The binder covered a patch of strands and flanking loops on its target, an acetyltransferase (GNAT) domain-containing protein from Actinomycetes. Every structure and binding outcome here was computed from a model, not measured.

Target sequence: MTTHVEDATIADAEELTRIVRTSSAYDGHYRVMVAELGIDADYLAEHLVRVARDGDGRPLGFHTVIVPGRGAEDEGELDYMFVDDAAQGRGLGRLLITDACRQARARGLRRLHVVSHPPSEGFYLSVGARRVGTVPPAGEITWSRPHLAFEL

Starting minibinder, 78 residues: MSAYEIEVALAMLVAEAALEELERTGDSEFTITVEFQGEERTYRVRAAFRKDGSLWALLIYDADTGDPVVLYIAEYPR

The two are predicted to dock like this:
């Protein structure tokens, strides 16, 4: 059975939250970004949440898209993009981005925005994003972050 | 100052000026001009609001090129 991507349900909420909070991509001073984030019923009801699963139905990674995004009515925002640490190295990042762009395109969006975790910028560029600006430090976030976009 | 520190300082100055102009006028689209390192720089600003009317983001563009340059995010999840 190959990996497939589908809509998440409330049954996924705990596992998706675990994937976010335990992600080694946020080790060190970045931990504050994800320590209290999570997926709950309200989030699932409001936003597009798509999960990649193995043949046993277990979540391997997921993405979420907010519509409309902070740009315009025909633009969206990629909010979460996570691959379970145990599932790294299997091309799931590209699979999830391909799905996110497809889902955004199907909704008539012309652009999908990403505020990238700085260590992730190279990944997004490698799968077709371009840099469109900077998010300055604010609050507990003492570093700037790349603002990227996929043209759809 | 390094190039990075200069970029961050300018982005913070621009975001602050945009917030002040938004507060002063209540307009969701406007231009601002700031002075940085002895030069005047002009930006176009568009405010994005949440459903409850609170500020979500300021999208800031170079006024000459139209390129996006700064995204101010009003709140960050804890």
């Amino acid at each position: 059975m190959t990996t497939h991507v589908e809509d998440a349900t409330i049954a996924d909420a705990e596992e998706l939250t675990r994937i976010v909070r335990t992600s080694s991509a946020y080790d060190g001073h970045y931990r504050v970004m994800v320590a209290e984030l999570g997926i709950d019923a309200d989030y699932l009801a409001e936003h597009l949440v798509r999960v990649a699963r193995d043949g046993d139905g277990r979540p391997l990674g997921f993405h979420t898209v907010i519509v409309p995004g902070r740009g315009a009515e025909d633009e969206g925002e990629l909010d979460y993009m996570f691959v379970d640490d145990a599932a790294q190295g299997r091309g799931l990042g590209r699979l999830l981005i391909t799905d996110a762009c497809r889902q955004a395109r199907a909704r008539g969006l012309r652009r999908l925005h990403v505020v990238s975790h700085p260590p992730s910028e190279g990944f997004y560029l490698s799968v077709g994003a371009r840099r469109v600006g900077t998010v300055p430090p604010a609050g507990e976030i003492t570093w700037s972050r790349p603002h990227l976009a996929f043209e759809l | 100052m390094s190039a990075y520190e200069i970029e961050v300082a300018l982005a913070m100055l621009v975001a602050e000026a945009a917030l002040e102009e938004l507060e002063r006028t209540g307009d969701s689209e406007f231009t601002i001009t700031v002075e940085f390192q002895g030069e005047e720089r002009t930006y176009r600003v568009r405010a994005a609001f949440r459903k409850d009317g609170s500020l979500w983001a300021l999208l800031i563009y170079d006024a000459d090129t139209g390129d996006p340059v700064v995204l101010y995010i009003a709140e960050y999840p804890r």

At the center, the binder's fourth strand paired with a target strand, Val69 and Leu71 making backbone hydrogen bonds to target Thr134. The binder's first helix met target Arg131, Thr134, Pro136 and Ser144, while its second and third strands lay against the loop carrying target Arg70.

## Mutant 1: Ile73 to Arg

With Ile73 to Arg, the interface was predicted to weaken. Just past the binder's fourth strand, Ile73 had nestled against target Arg70, Val115 and Val135, and the mutant could not be placed reliably. A positive charge probably suited neither the valines nor the arginine. The starting sequence remained the best design so far.

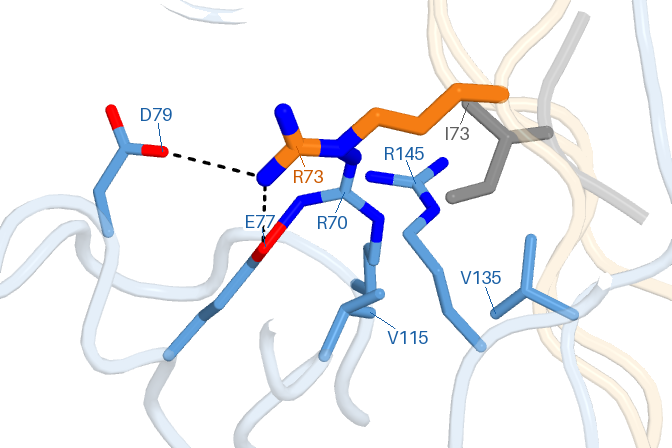
Ile73 to Arg near target Arg70, Val115 and Val135, with the old side chain gray, the new one orange and target residues blue. Throughout, dashed lines are the polar contacts of just the one model drawn; the description keeps to bonds found in a majority of the models.

## Mutant 2: Tyr76 to Ile

Tyr76 to Ile was expected to leave affinity about the same. Neither side chain made lasting target contact from this position in the binder's tail, and the edit was not kept.

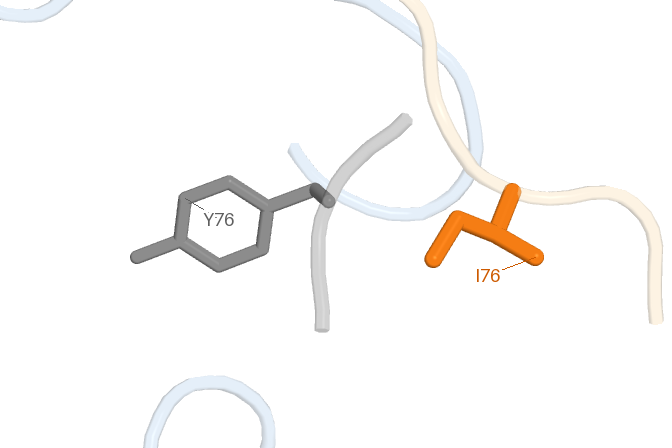
Tyr76 to Ile, with the old binder overlaid on the new pose and no target residue near enough to draw.

## Mutant 3: Leu71 to Gln

When Leu71 to Gln was modeled, the complex was destabilized. On the binder's pairing strand, leucine had rested against target Val135 and His147; glutamine left the binding mode uncertain. Burying an amide there may have cost more in lost hydration than it returned. Leucine stayed.

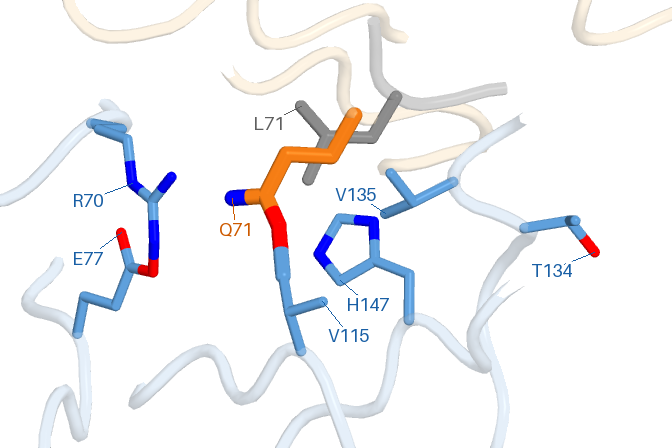
Leu71 to Gln beside target Thr134, Val135 and His147.

## Mutant 4: Leu59 to Glu

For Leu59 to Glu, predicted binding moved downward. Leu59, on the binder's third strand, had leaned on target Arg70. Glutamate could in principle form a salt bridge, but no convincing complex emerged, suggesting that nonpolar contact with the arginine mattered more than opposite charge. The edit was dropped.

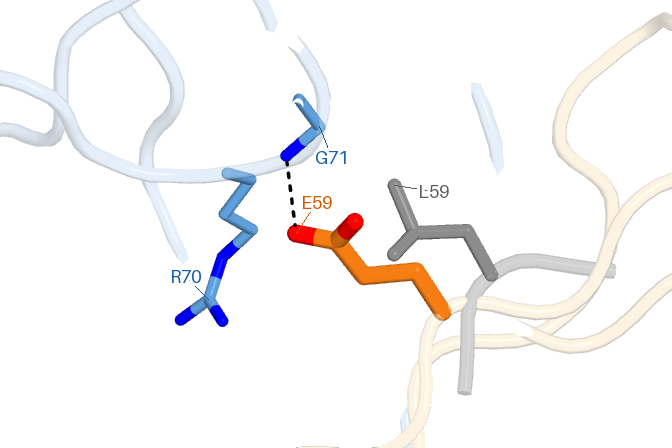
Leu59 to Glu beside target Arg70 and Gly71.

## Mutant 5: Trp56 to Tyr

The Trp56 to Tyr mutant's engagement with the target was predicted to fade. Also on the third strand, the tryptophan had lain against target Arg70, and tyrosine gave no dependable placement. Its smaller ring perhaps covered that loop less well, and tryptophan was retained.

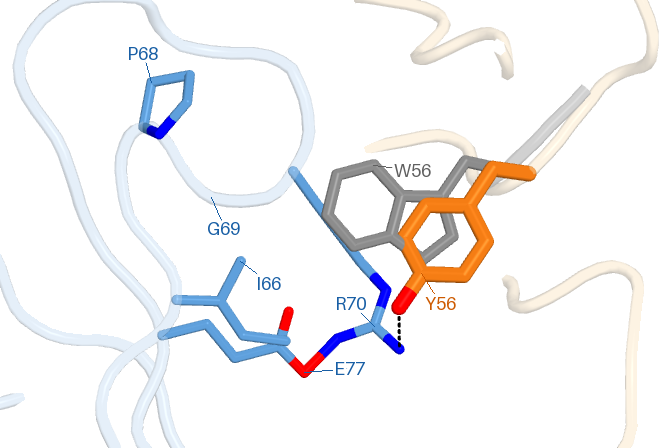
Trp56 to Tyr near target Ile66, Gly69 and Arg70.

## Mutant 6: Arg78 to Asp

The computed binding call for Arg78 to Asp was essentially no change. The binder's last residue had only grazed target Glu36 and Leu37, and aspartate held no contact, so there was apparently little to lose. Arginine stayed.

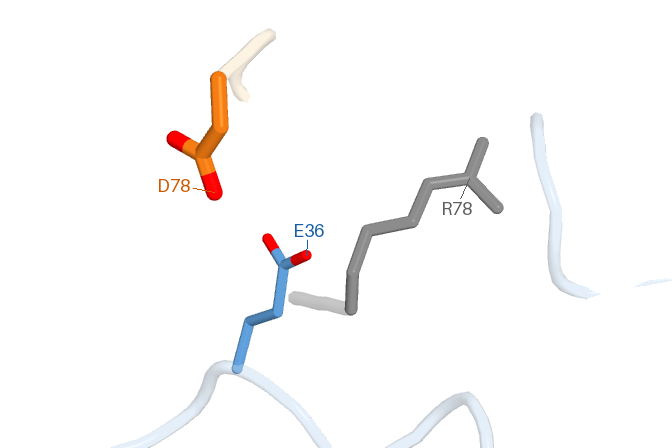
Arg78 to Asp near target Glu36, with the old binder overlaid on the new pose.

## Mutant 7: Tyr4 to Ile

Under Tyr4 to Ile, the predicted interface became neither stronger nor weaker. The binder's helix lost its hydrogen bond to target Ser144, which seemed dispensable, perhaps because water could replace it. The edit was not carried forward.

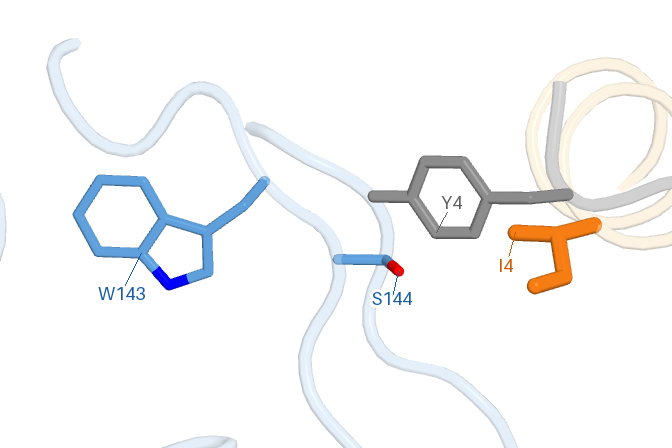
Tyr4 to Ile beside target Trp143 and Ser144.

## Mutant 8: Leu71 to Glu

Leu71 to Glu was expected to lower affinity, and was discarded. The model found no secure fit once a carboxylate replaced the leucine facing target Val135 and His147. As with glutamine, stripping water from a polar group was a likely penalty.

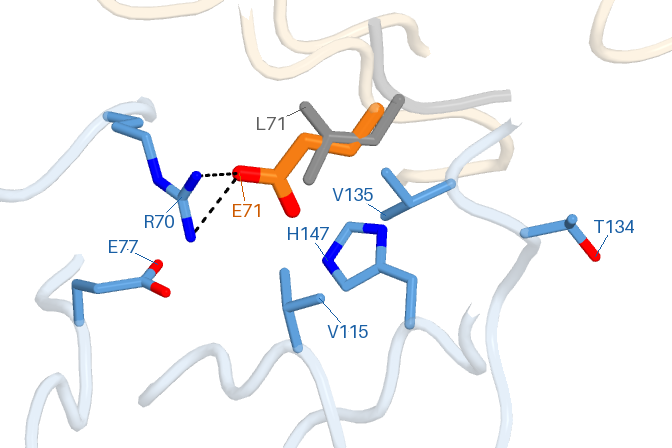
Leu71 to Glu beside target Thr134, Val135 and His147.

## Mutant 9: Val70 to Leu

Modeling Val70 to Leu gave a less stable complex. Binder Val70 had met target Pro136 from the pairing strand, whereas the mutant's position was unresolved. Leucine is longer and favors strands less than valine does, and either difference could have mattered. Valine was kept.

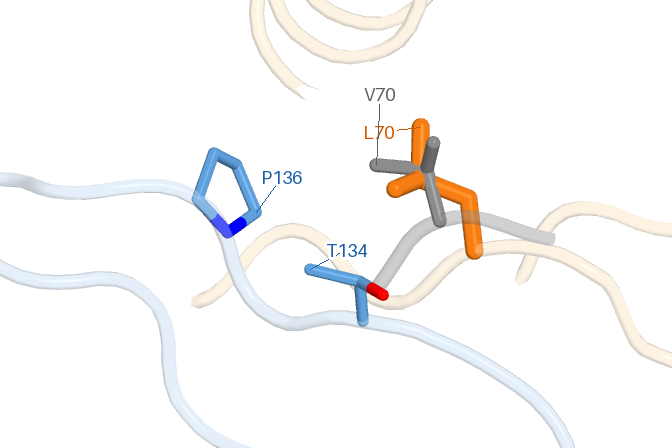
Val70 to Leu beside target Thr134 and Pro136.

## Mutant 10: Tyr76 to Asp

For Tyr76 to Asp, predicted binding moved in neither direction. Like tyrosine and isoleucine, aspartate found no regular partner on the target, consistent with a tolerant tail position at this stage. The edit was set aside.

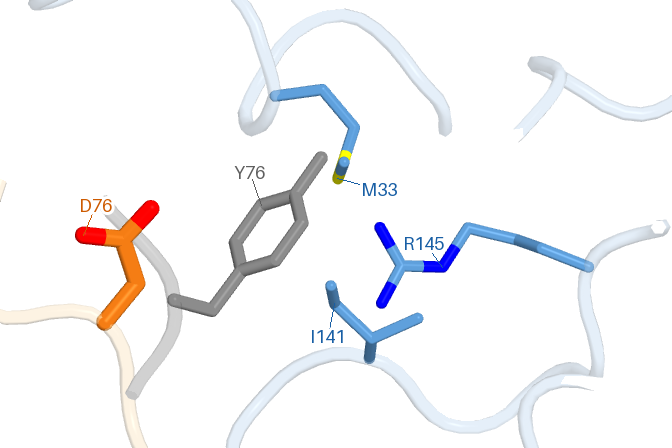
Tyr76 to Asp with target Met33, Ile141 and Arg145.

## Mutant 11: Trp56 to Lys

With Trp56 to Lys, modeled engagement faded. Lysine replaced the broad ring against target Arg70 with a flexible chain of like charge, and no trustworthy arrangement resulted. Since neutral tyrosine had also fared worse, losing the indole seemed the common cause. Tryptophan stayed.

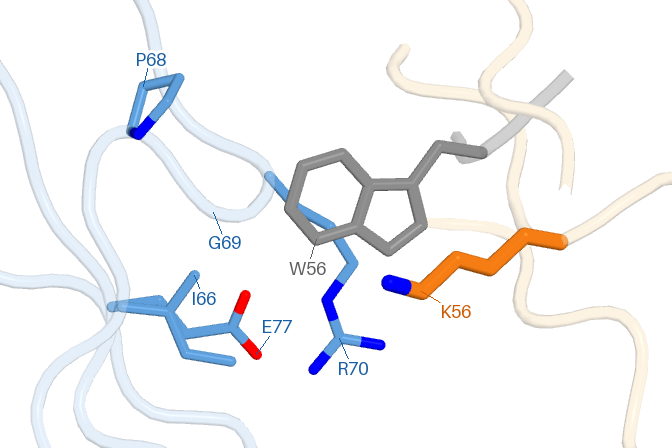
Trp56 to Lys near target Ile66, Gly69 and Arg70.

## Mutant 12: Leu71 to Ile

The binding prediction for Leu71 to Ile was a loss. Even this isomer left the docking uncertain, and it was rejected. Taken with the polar replacements, it suggested that the space by target Val135 and His147 required leucine's shape as well as its hydrophobicity.

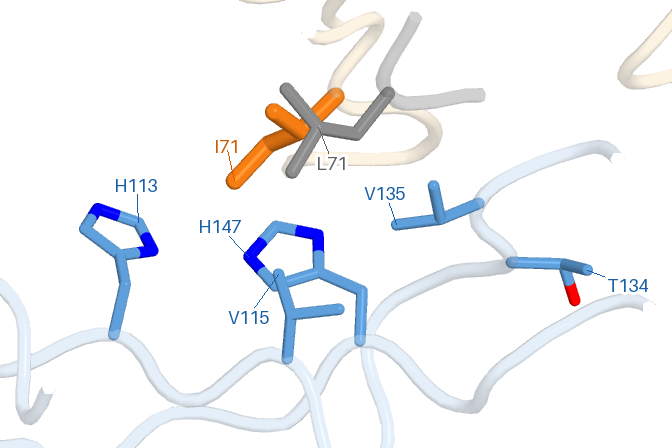
Leu71 to Ile near target Val115, Val135 and His147.

## Mutant 13: Pro68 to Leu

Under Pro68 to Leu, the predicted interface became stronger. In the loop entering the pairing strand, proline had touched target Val132; leucine reached target His147 instead. Elsewhere, binder Val8 gained contact with target Ser144, and binder Tyr72 with target Ala138. A longer side chain and freer backbone may have let the binder settle more closely. This became the best design so far, and the edit was carried forward.

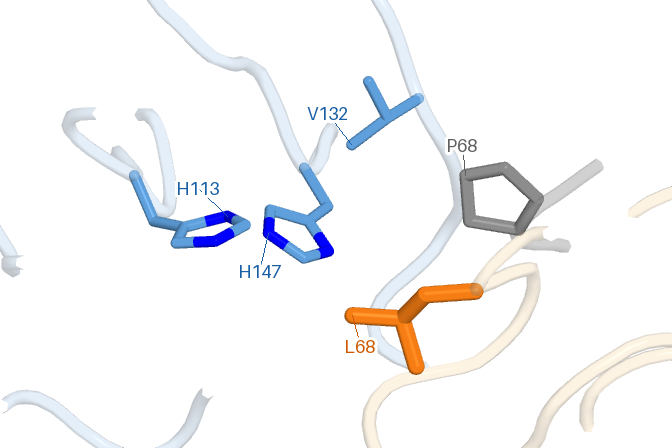
Pro68 to Leu near target His113, Val132 and His147.

## Mutant 14: Glu75 to Val

Glu75 to Val was expected to lower affinity relative to the new best design so far. In the binder's tail, glutamate had brushed target Gly139 and Glu140, while valine sat against target Ala138 and Gly139. That added packing did not explain the loss. Glutamate was retained.

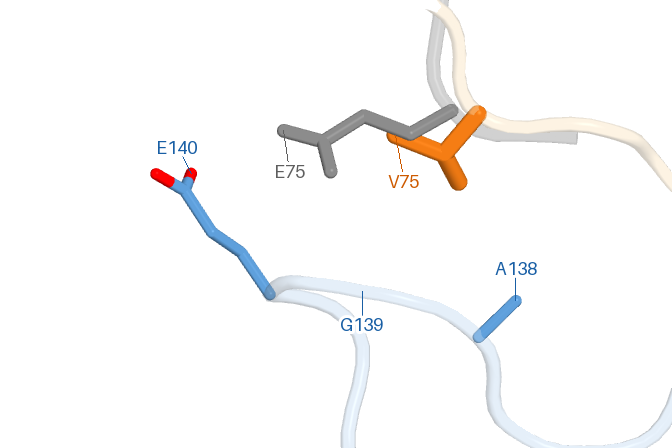
Glu75 to Val beside target Ala138, Gly139 and Glu140.

## Mutant 15: Leu59 to Asn

When Leu59 to Asn was modeled, the complex was greatly destabilized and had no well-defined geometry. Short, polar asparagine presumably could not replace the nonpolar surface that leucine offered target Arg70. The edit was dropped.

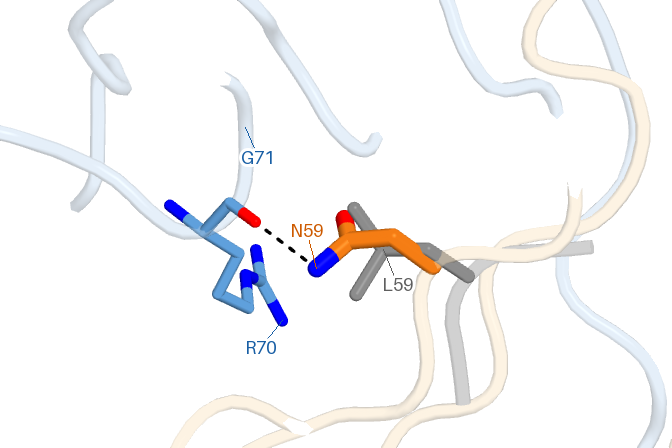
Leu59 to Asn beside target Arg70 and Gly71.

## Mutant 16: Pro77 to Trp

For Pro77 to Trp, the predicted direction of binding was downward. This tail proline had made no persistent target contact, and the mutant could not be docked with confidence, so contacts offered no explanation. Added bulk or lost rigidity might have been responsible. Proline stayed.

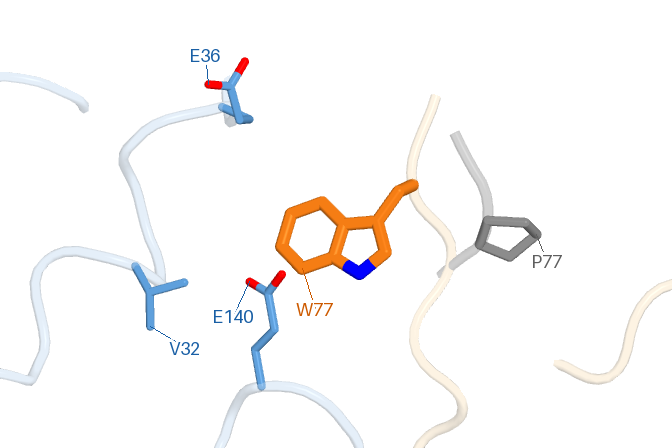
Pro77 to Trp with target Val32, Glu36 and Glu140.

## Mutant 17: Leu59 to Tyr

The Leu59 to Tyr mutant's engagement was predicted to fade sharply. With a bulky ring in place of the leucine facing target Arg70, no reliable complex appeared. Charged, small polar and aromatic replacements had now all fared worse, pointing to a need for a medium aliphatic side chain. Leucine was kept.

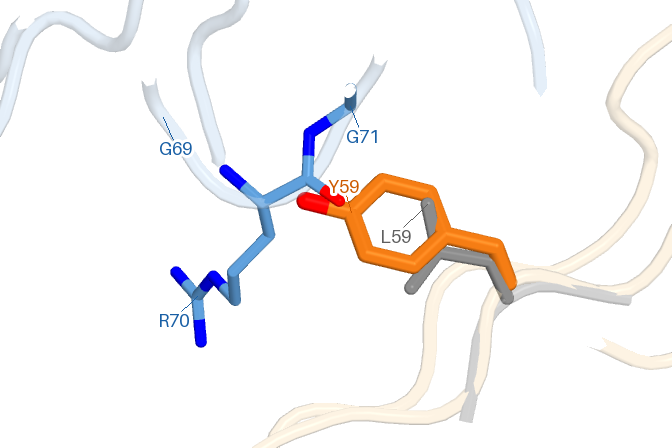
Leu59 to Tyr near target Gly69, Arg70 and Gly71, with the mutant overlaid on the earlier design's pose.

## Mutant 18: Ala74 to Gly

The computed binding call for Ala74 to Gly was a large gain, and the edit was kept. Near the base of the tail, alanine had made no stable contact, and glycine only skimmed target Ala138, Ile141 and Arg145. Binder Val8, Ala11 and Trp56 picked up contacts with target Pro137, Pro136 and Ile66, respectively. Meanwhile, binder Glu7 lost its hydrogen bond to target Thr134, and binder Tyr72 left target Ala138. The benefit was probably indirect: glycine permits backbone angles that alanine disfavors, and may have allowed the tail and the wider interface to reseat.

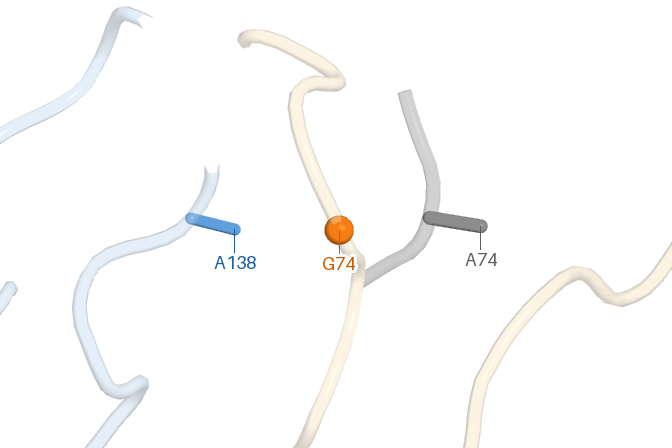
Ala74 to Gly beside target Ala138.

## The resulting design

The best design overall: MSAYEIEVALAMLVAEAALEELERTGDSEFTITVEFQGEERTYRVRAAFRKDGSLWALLIYDADTGDLVVLYIGEYPR

It carried Pro68 to Leu and Ala74 to Gly, and was predicted to bind far better than the start, with a confidently modeled interface. Its once loose tail lay along the target. The backbones of binder Tyr76 and Pro77 hydrogen-bonded to target Arg145, and Pro77 rested on target Met33 and Leu37. Binder Arg78 formed a salt bridge with target Asp79 and a hydrogen bond with target Tyr80. In another loop, binder Lys51 paired with target Glu46.

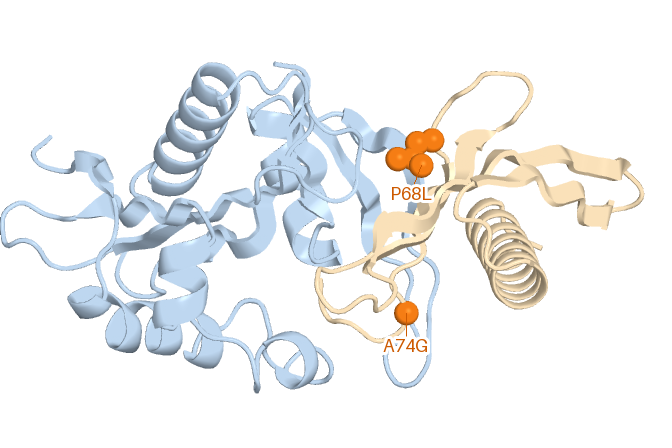
The final complex, with the target pale blue, the binder pale orange and the edited positions, Leu68 and Gly74, as orange spheres.

## What this target wanted

The predictions favored a binder strand paired with target Thr134 and lined with closely fitted nonpolar side chains: Val70 against target Pro136, Leu71 against target Val135 and His147, and Ile73 against target Val115 and Val135. Over target Arg70, they favored the binder's broad Trp56 ring and aliphatic Leu59. They also preferred leucine at binder position 68, reaching target His147, and glycine at 74, near the base of the tail.

They disfavored charge at binder positions 56, 59, 71 and 73, even conservative swaps at 56, 70 and 71, and especially asparagine or tyrosine at 59. Valine at 75 and tryptophan at 77 also fared worse. Positions 4, 76 and 78 tolerated the edits tried, but the latter two were tested before the tail engaged, so that freedom may not extend to the final design.